Mutating a minibinder against an ASCH domain protein

The target is an ASCH domain-containing protein from Thermoprotei.

Target sequence: MMKGTYVEKLLRSEKKATIRKGIFKPKYDEVIIHAGGKPVAKAKIKRVYYKKLKELGEYEAQIEGYTDVDGLISELKRVYGHVHDDDYFTIIELEVTQRLDELVAGDPYCGLKPADIARIALRYLDTELTELEKRVLLSLTRTNSIRKTAVVVFKDINKRGTVRRILKKALQTLVERRLLRIRATPSTGALGEGERSTWGTGYSSVENAEESGYS

Starting minibinder: MSVFDYDEEELEIAIDDVNFTLRLYEEIDEDEDEDYSPFFIPLLMPGGGSFIFISIYLQSSRPSLEAEVEFQKAFRDRLRAELAEVRRRR

Here is the predicted structure of the unmutated complex.
Amino acid sequence: MMKGTYVEKLLRSEKKATIRKGIFKPKYDEVIIHAGGKPVAKAKIKRVYYKKLKELGEYEAQIEGYTDVDGLISELKRVYGHVHDDDYFTIIELEVTQRLDELVAGDPYCGLKPADIARIALRYLDTELTELEKRVLLSLTRTNSIRKTAVVVFKDINKRGTVRRILKKALQTLVERRLLRIRATPSTGALGEGERSTWGTGYSSVENAEESGYS
Amino acid sequence: MSVFDYDEEELEIAIDDVNFTLRLYEEIDEDEDEDYSPFFIPLLMPGGGSFIFISIYLQSSRPSLEAEVEFQKAFRDRLRAELAEVRRRR
Repeated sequence: MMKGTYVEKLLRSEKKATIRKGIFKPKYDEVIIHAGGKPVAKAKIKRVYYKKLKELGEYEAQIEGYTDVDGLISELKRVYGHVHDDDYFTIIELEVTQRLDELVAGDPYCGLKPADIARIALRYLDTELTELEKRVLLSLTRTNSIRKTAVVVFKDINKRGTVRRILKKALQTLVERRLLRIRATPSTGALGEGERSTWGTGYSSVENAEESGYS
Repeated sequence: MSVFDYDEEELEIAIDDVNFTLRLYEEIDEDEDEDYSPFFIPLLMPGGGSFIFISIYLQSSRPSLEAEVEFQKAFRDRLRAELAEVRRRR
């Protein structure tokens, strides 16, 4: 099976789980899925529960795409090394909610929250970000708020413009490096005059796509 | 034999994901551990193929974070050993 086929199968199914050795609790109800060195999807956490290795059954095998429990257990041993029957595992059920290779223009952030952009940028742009930019993006992962981040990082609500510029730069860079892909919004129908536009040049082109947009 | 059956590029990407995660943990002080602990957790994929992760923030406790750091270091060691084996066979 080709590598891209596994990723596409995951994206089509809308249901998947991750099974992790140990007991832990997710802080947020959304995650980013990564494959092949790039972000590929957002997913919502649907359920979190715990089982011992020996208690894993046909349901967990089925949701993970294994024909039987023995196949699932063999893979857990391969990933986590030494495991024992009484070791606890956390099962996190996921539902894919958004593809990141086909973002739709329609708002300044293409349907992504500030926290989403910040999480992706911190992973993939780490060597290109200044220390200040990292501090701002880290705060955005926690607050999901330009306003709160301006207060937390700068002690100054008037720095919202600085936070927006950092966020815009991060989104634009992610698009330029082909880590995110923004699908062009078709020019408007009967009432809109089509105008030539630049697609995929950053989050600012989303708003401008409506004003200037067509290919 | 390769534990993960991945090629050199896939192993390098996976190691980069782990290293990023470990750097974040090293940079977070104790008061921030509960809010800044993103984890890259592998998704299981039958038949191998692309290395797929989720990035997830956990409600942290100190023992839970320490256990995850230990896992990440051990996983990196396995990936590095696999990478060395792949490079030797070329």

Every structure and binding outcome here is computed, not measured.

The first mutant, E34Y+F40M, is predicted to be tolerated, with no gain. Binder Phe40 lies against target His34 and Arg123, whereas methionine keeps only His34. Loop residue 34 of the binder merely grazes the target either way. The starting design remains the running best.

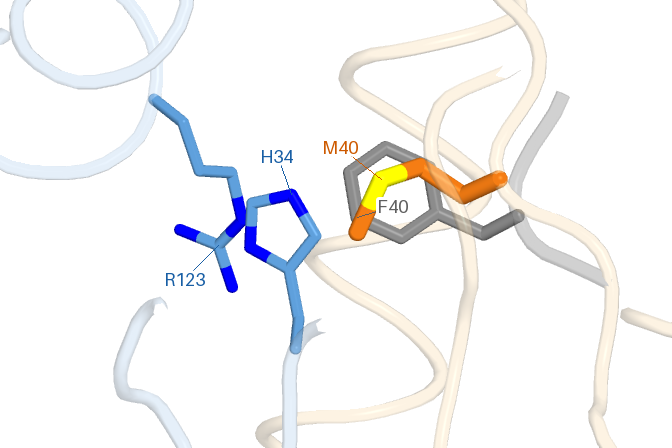
F40M with target His34 and Arg123, showing the old side chain in gray, the new in orange and target residues in blue. Only one of the repeated predictions is pictured each time, with dashes for its possible hydrogen bonds; the text counts only contacts that most of the models share.

D7Q+F71M leaves the modelled interface about as good as before. In the binder's second helix, Met71 keeps target Tyr80 and trades Arg20 for Lys21, while loop residue 7 gives up a faint contact with target Lys3. Another hydrophobic side chain seems acceptable at 71.

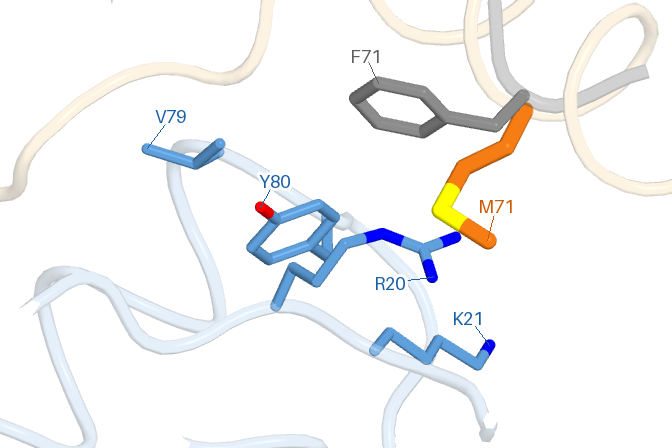
F71M with target Arg20, Lys21, Val79 and Tyr80.

For L58A, the predicted effect is neutral. Alanine in the binder's second strand still reaches target Phe24, so leucine's extra bulk appears dispensable.

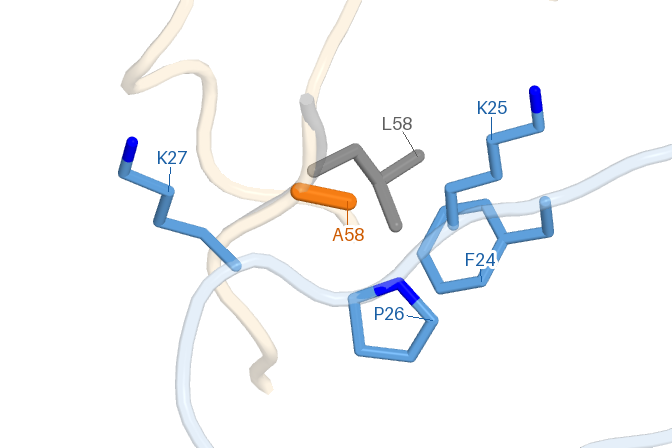
L58A beside target Phe24 through Lys27.

E10Q+E34L is predicted to make no real difference. In the binder's first helix, Gln10 still rests against target Lys3 but cannot form glutamate's salt bridge, and Leu34 finds no lasting partner. That charge pair may contribute little.

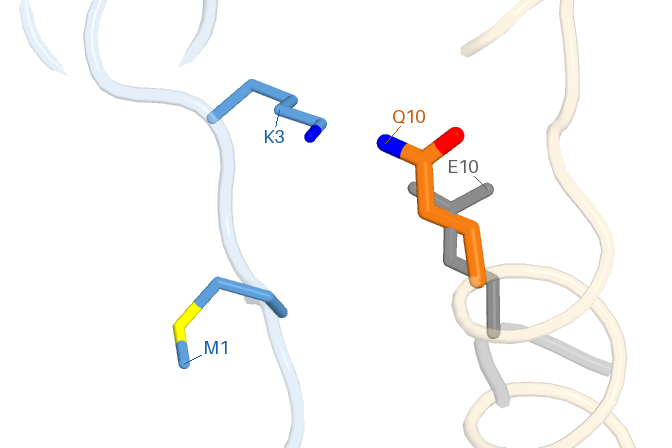
E10Q with target Met1 and Lys3.

With D35N+Y36F, the modelled interface holds level. Removing the hydroxyl from binder residue 36, in the first strand, costs a hydrogen bond to target Arg142, but the ring still meets Leu138 and Arg142. Binder residue 35 only brushes target Lys27 in either form.

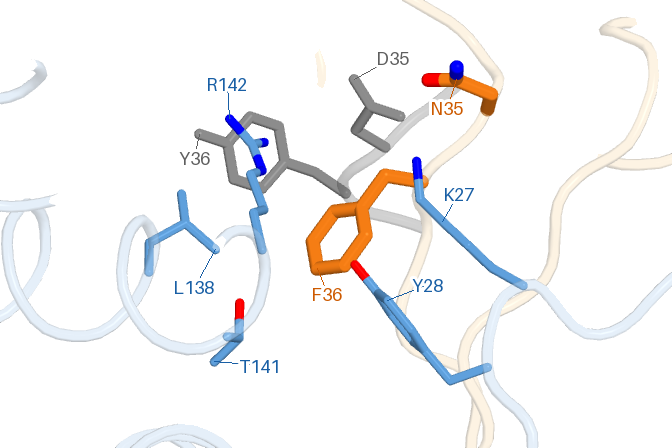
D35N+Y36F with target Lys27, Tyr28, Leu138 and Arg142.

I56V is predicted to be tolerated without benefit. The shorter side chain in the binder's second strand keeps target Pro26 but loses Val31. None of the mutations so far is carried forward.

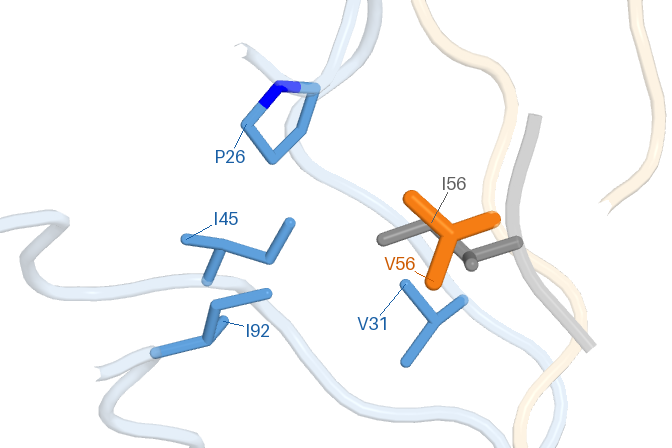
I56V with target Pro26, Val31, Ile45 and Ile92.

T21S+L24E has a positive predicted effect and becomes the running best. Neither position in the binder's first helix touches the target consistently before or after, and binder Pro42 loses a backbone hydrogen bond to target Thr18, so the contacts do not explain the gain.

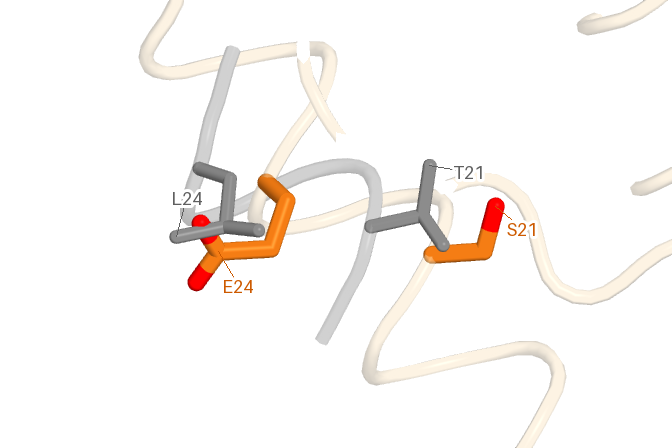
T21S+L24E, with no target residue close enough to draw.

Adding F51L improves the modelled interface, and the mutation is kept. Phenylalanine in this binder loop skims target His34, Ala35 and Gly36, while leucine skims only His34 and Ala35. Binder Leu43 gains contact with target Leu10, so the smaller residue may help the loop settle.

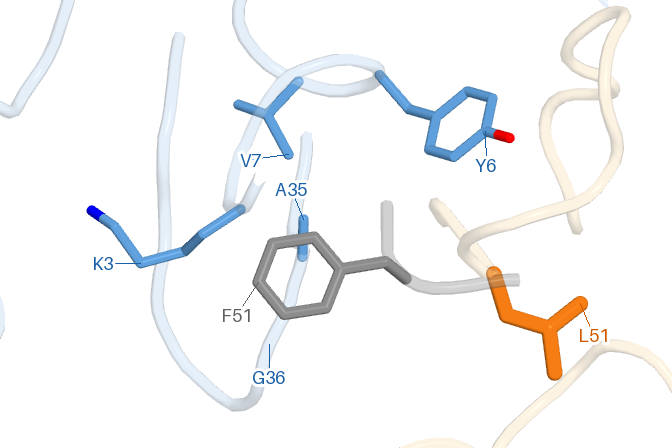
F51L with target Lys3, Tyr6, Val7, Ala35 and Gly36.

The predicted effect of M45N is neutral, leaving the running best unchanged. Binder Met45 loosely touches target Tyr6, Lys9, Leu10, Lys16 and Tyr66, whereas asparagine settles against Tyr6. In the same loop, binder Leu44 gains target Tyr66 and binder Leu43 loses target Leu10, changes that may cancel.

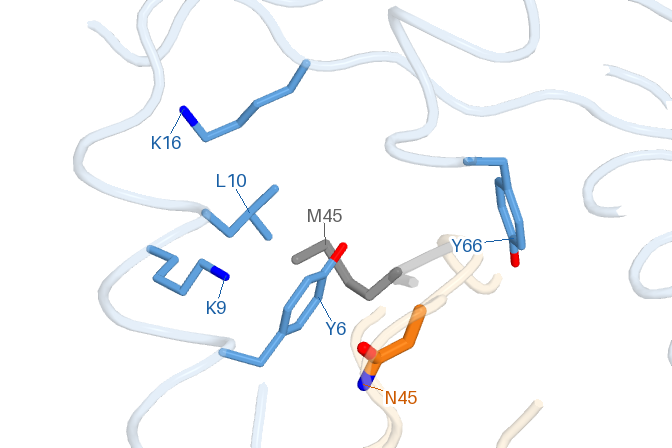
M45N with target Tyr6, Lys9, Leu10, Lys16 and Tyr66.

M45N+Q59P is predicted to be advantageous, and both mutations join the running best. Proline, which has no backbone NH, gives up the backbone hydrogen bond from the binder's second strand to target Lys25, along with packing against Lys27. Binder Asn45 now lightly touches target Tyr66 and Glu75. Meanwhile, binder Asp17 and Ser21 gain hydrogen bonds to target Arg123, and binder Phe20 meets target Asp126. Since M45N alone is neutral, Pro59 probably matters, by itself or together with Asn45, perhaps by shifting how the binder sits.

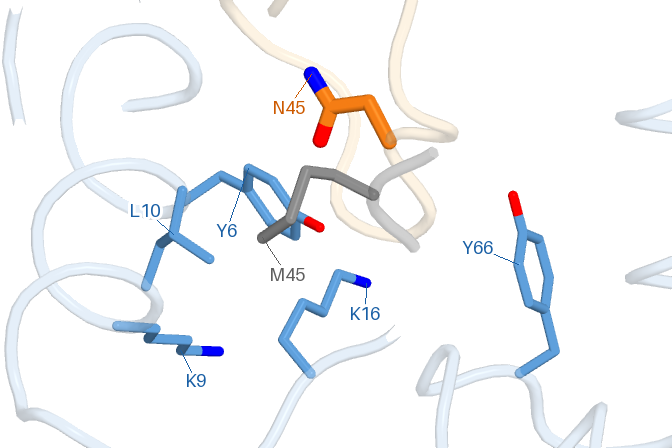
M45N in the double mutant, with target Tyr6, Lys9, Leu10, Lys16 and Tyr66.

With I13K, the modelled interface deteriorates, so it is dropped. Ile13 in the binder's first helix lies against target Gly36, while lysine only grazes Gly36 and Met1. Glycine leaves backbone exposed, which plausibly suits a compact hydrophobic neighbor better than a flexible charged one. Binder Glu24, which by now forms a salt bridge with target Arg119, also loses it.

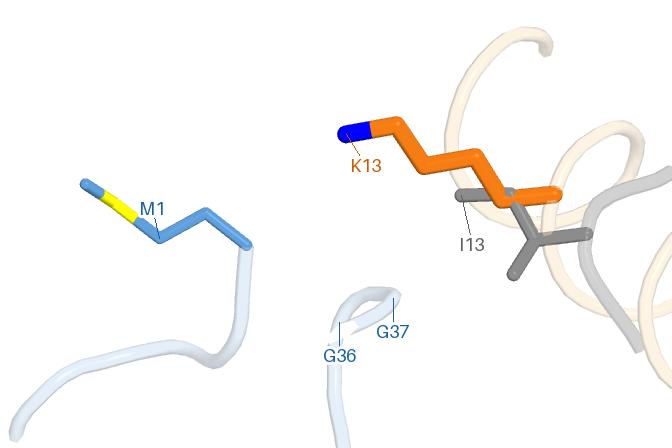
I13K with target Met1, Gly36 and Gly37.

F39L+F75H has a negative predicted effect and is not kept. Neither binder position, in the first strand and second helix respectively, has a lasting target contact before or after. Yet binder Glu24 loses salt bridges to target Arg119 and Arg123, and binder Phe20 leaves target Asp126. One or both of the replaced phenylalanines may support the binder's own fold.

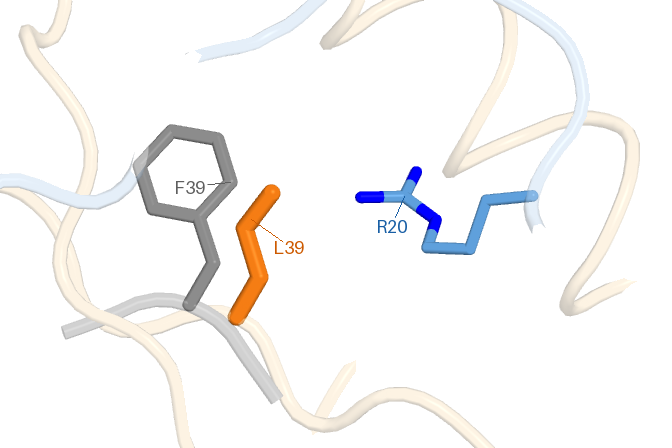
F39L with target Arg20.

I41S+F71E is predicted to be severely damaging and is discarded. In the running best, binder Ile41 lies along target Arg20, and binder Phe71 covers target Val79 and Tyr80. The mutant cannot be placed reliably on the target, so its contacts are unknown. Making both hydrophobic residues polar probably undermines this patch, though their effects cannot be separated.

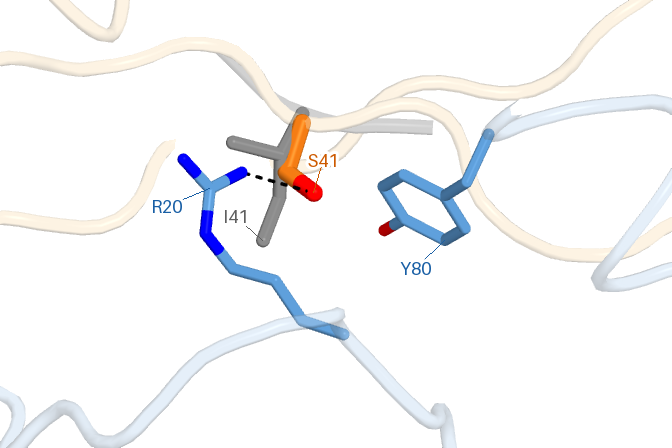
I41S with target Arg20 and Tyr80.

E30P improves the modelled interface and enters the running best. This binder loop position makes no consistent target contact as either residue. Elsewhere, binder Ser55 gains packing against target His34, while binder Glu24 and Pro38 lose target Arg119. Proline may stiffen the loop, but the contacts offer no clear explanation. I13K loses those same Arg119 contacts, so they are unlikely to explain its decline alone.

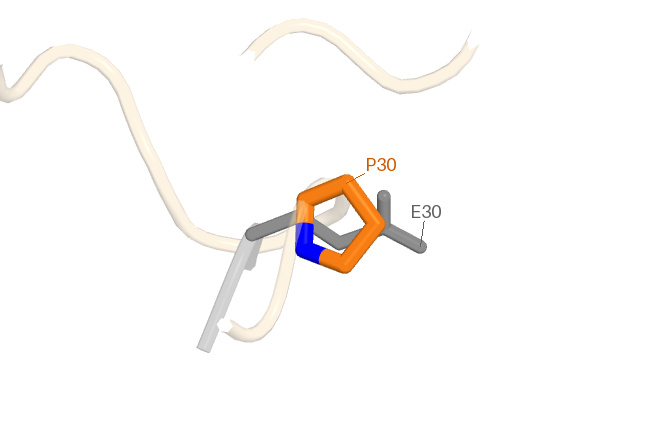
E30P, with the old binder laid onto the new pose and no target residue near enough to draw.

F20Y+R78E is predicted to be tolerated, but does not displace the running best. Binder Tyr20 adds a hydrogen bond to the backbone of target Arg123 and loses Asp126. In the second helix, binder Arg78 sits near the target's own Arg78, and glutamate turns that like-charge pairing into a salt bridge. Binder Asn45, however, loses a backbone hydrogen bond to target Tyr66, so gains and losses may balance.

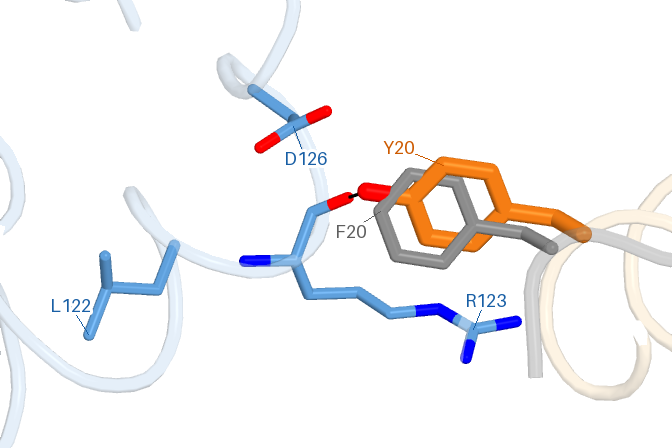
F20Y with target Leu122, Arg123 and Asp126.

With Y36F+F71E, the modelled interface deteriorates sharply, and the mutant is dropped. Binder residue 36 loses its contact with target Lys27. Binder Glu71 only skims target Arg20, Lys21 and Tyr80, where phenylalanine covers Val79 and Tyr80. F71E is the likelier cause, since it appears in both severe declines and Y36F is tolerated in an earlier pairing, but it is never tested alone.

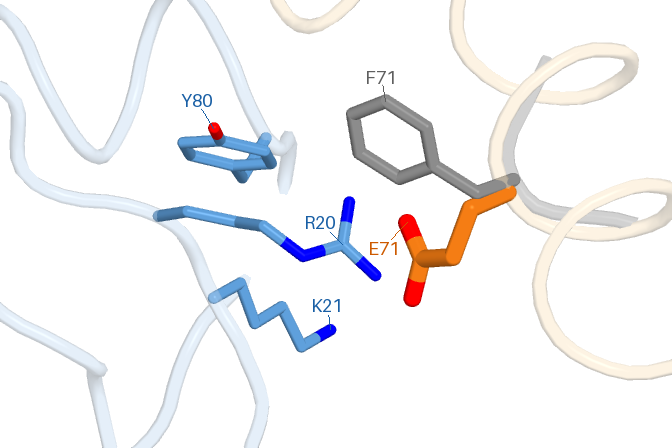
F71E with target Arg20, Lys21 and Tyr80, the old binder laid onto the new pose.

The best design overall is T21S+L24E+E30P+M45N+F51L+Q59P. Its modelled interface is far better than the starting one and is predicted with confidence.

Final sequence: MSVFDYDEEELEIAIDDVNFSLREYEEIDPDEDEDYSPFFIPLLNPGGGSLIFISIYLPSSRPSLEAEVEFQKAFRDRLRAELAEVRRRR

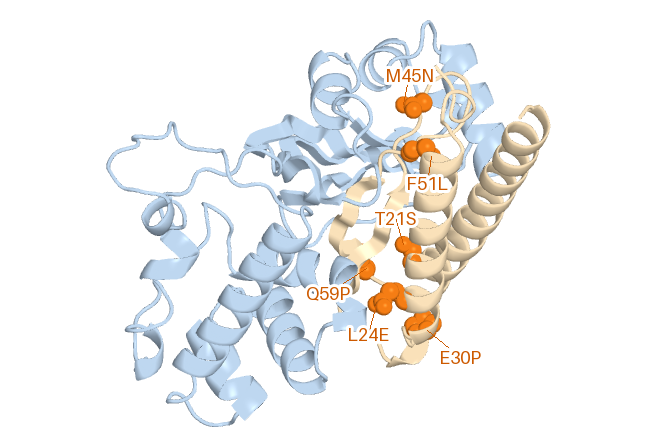
The final complex, with the target pale blue, the binder pale orange and the mutated side chains as orange spheres.

The predictions favor a binder whose second strand pairs with the target backbone, joining binder Phe53, Ser55 and Tyr57 to target His34, Ile32 and Lys27 respectively. Hydrophobic side chains accompany this pairing: binder Ile54 on target Ile33 and Leu94, and binder Ile56 and Leu58 around target Pro26, where smaller residues are tolerated individually. Further out, the models favor hydrophobic residues at binder positions 13, 41 and 71, facing target Gly36, Arg20 and the Val79/Tyr80 patch. Target Arg123 is held by the binder's acidic Asp17, small polar Ser21 and aromatic Phe20 and Phe40.

The predictions also favor keeping binder Pro30, Leu51 and the pairs Ser21/Glu24 and Asn45/Pro59, although all have little direct contact when introduced. They argue against lysine at binder position 13, replacing Phe39 and Phe75 together, and especially combinations that put glutamate at 71, even with positive target residues nearby.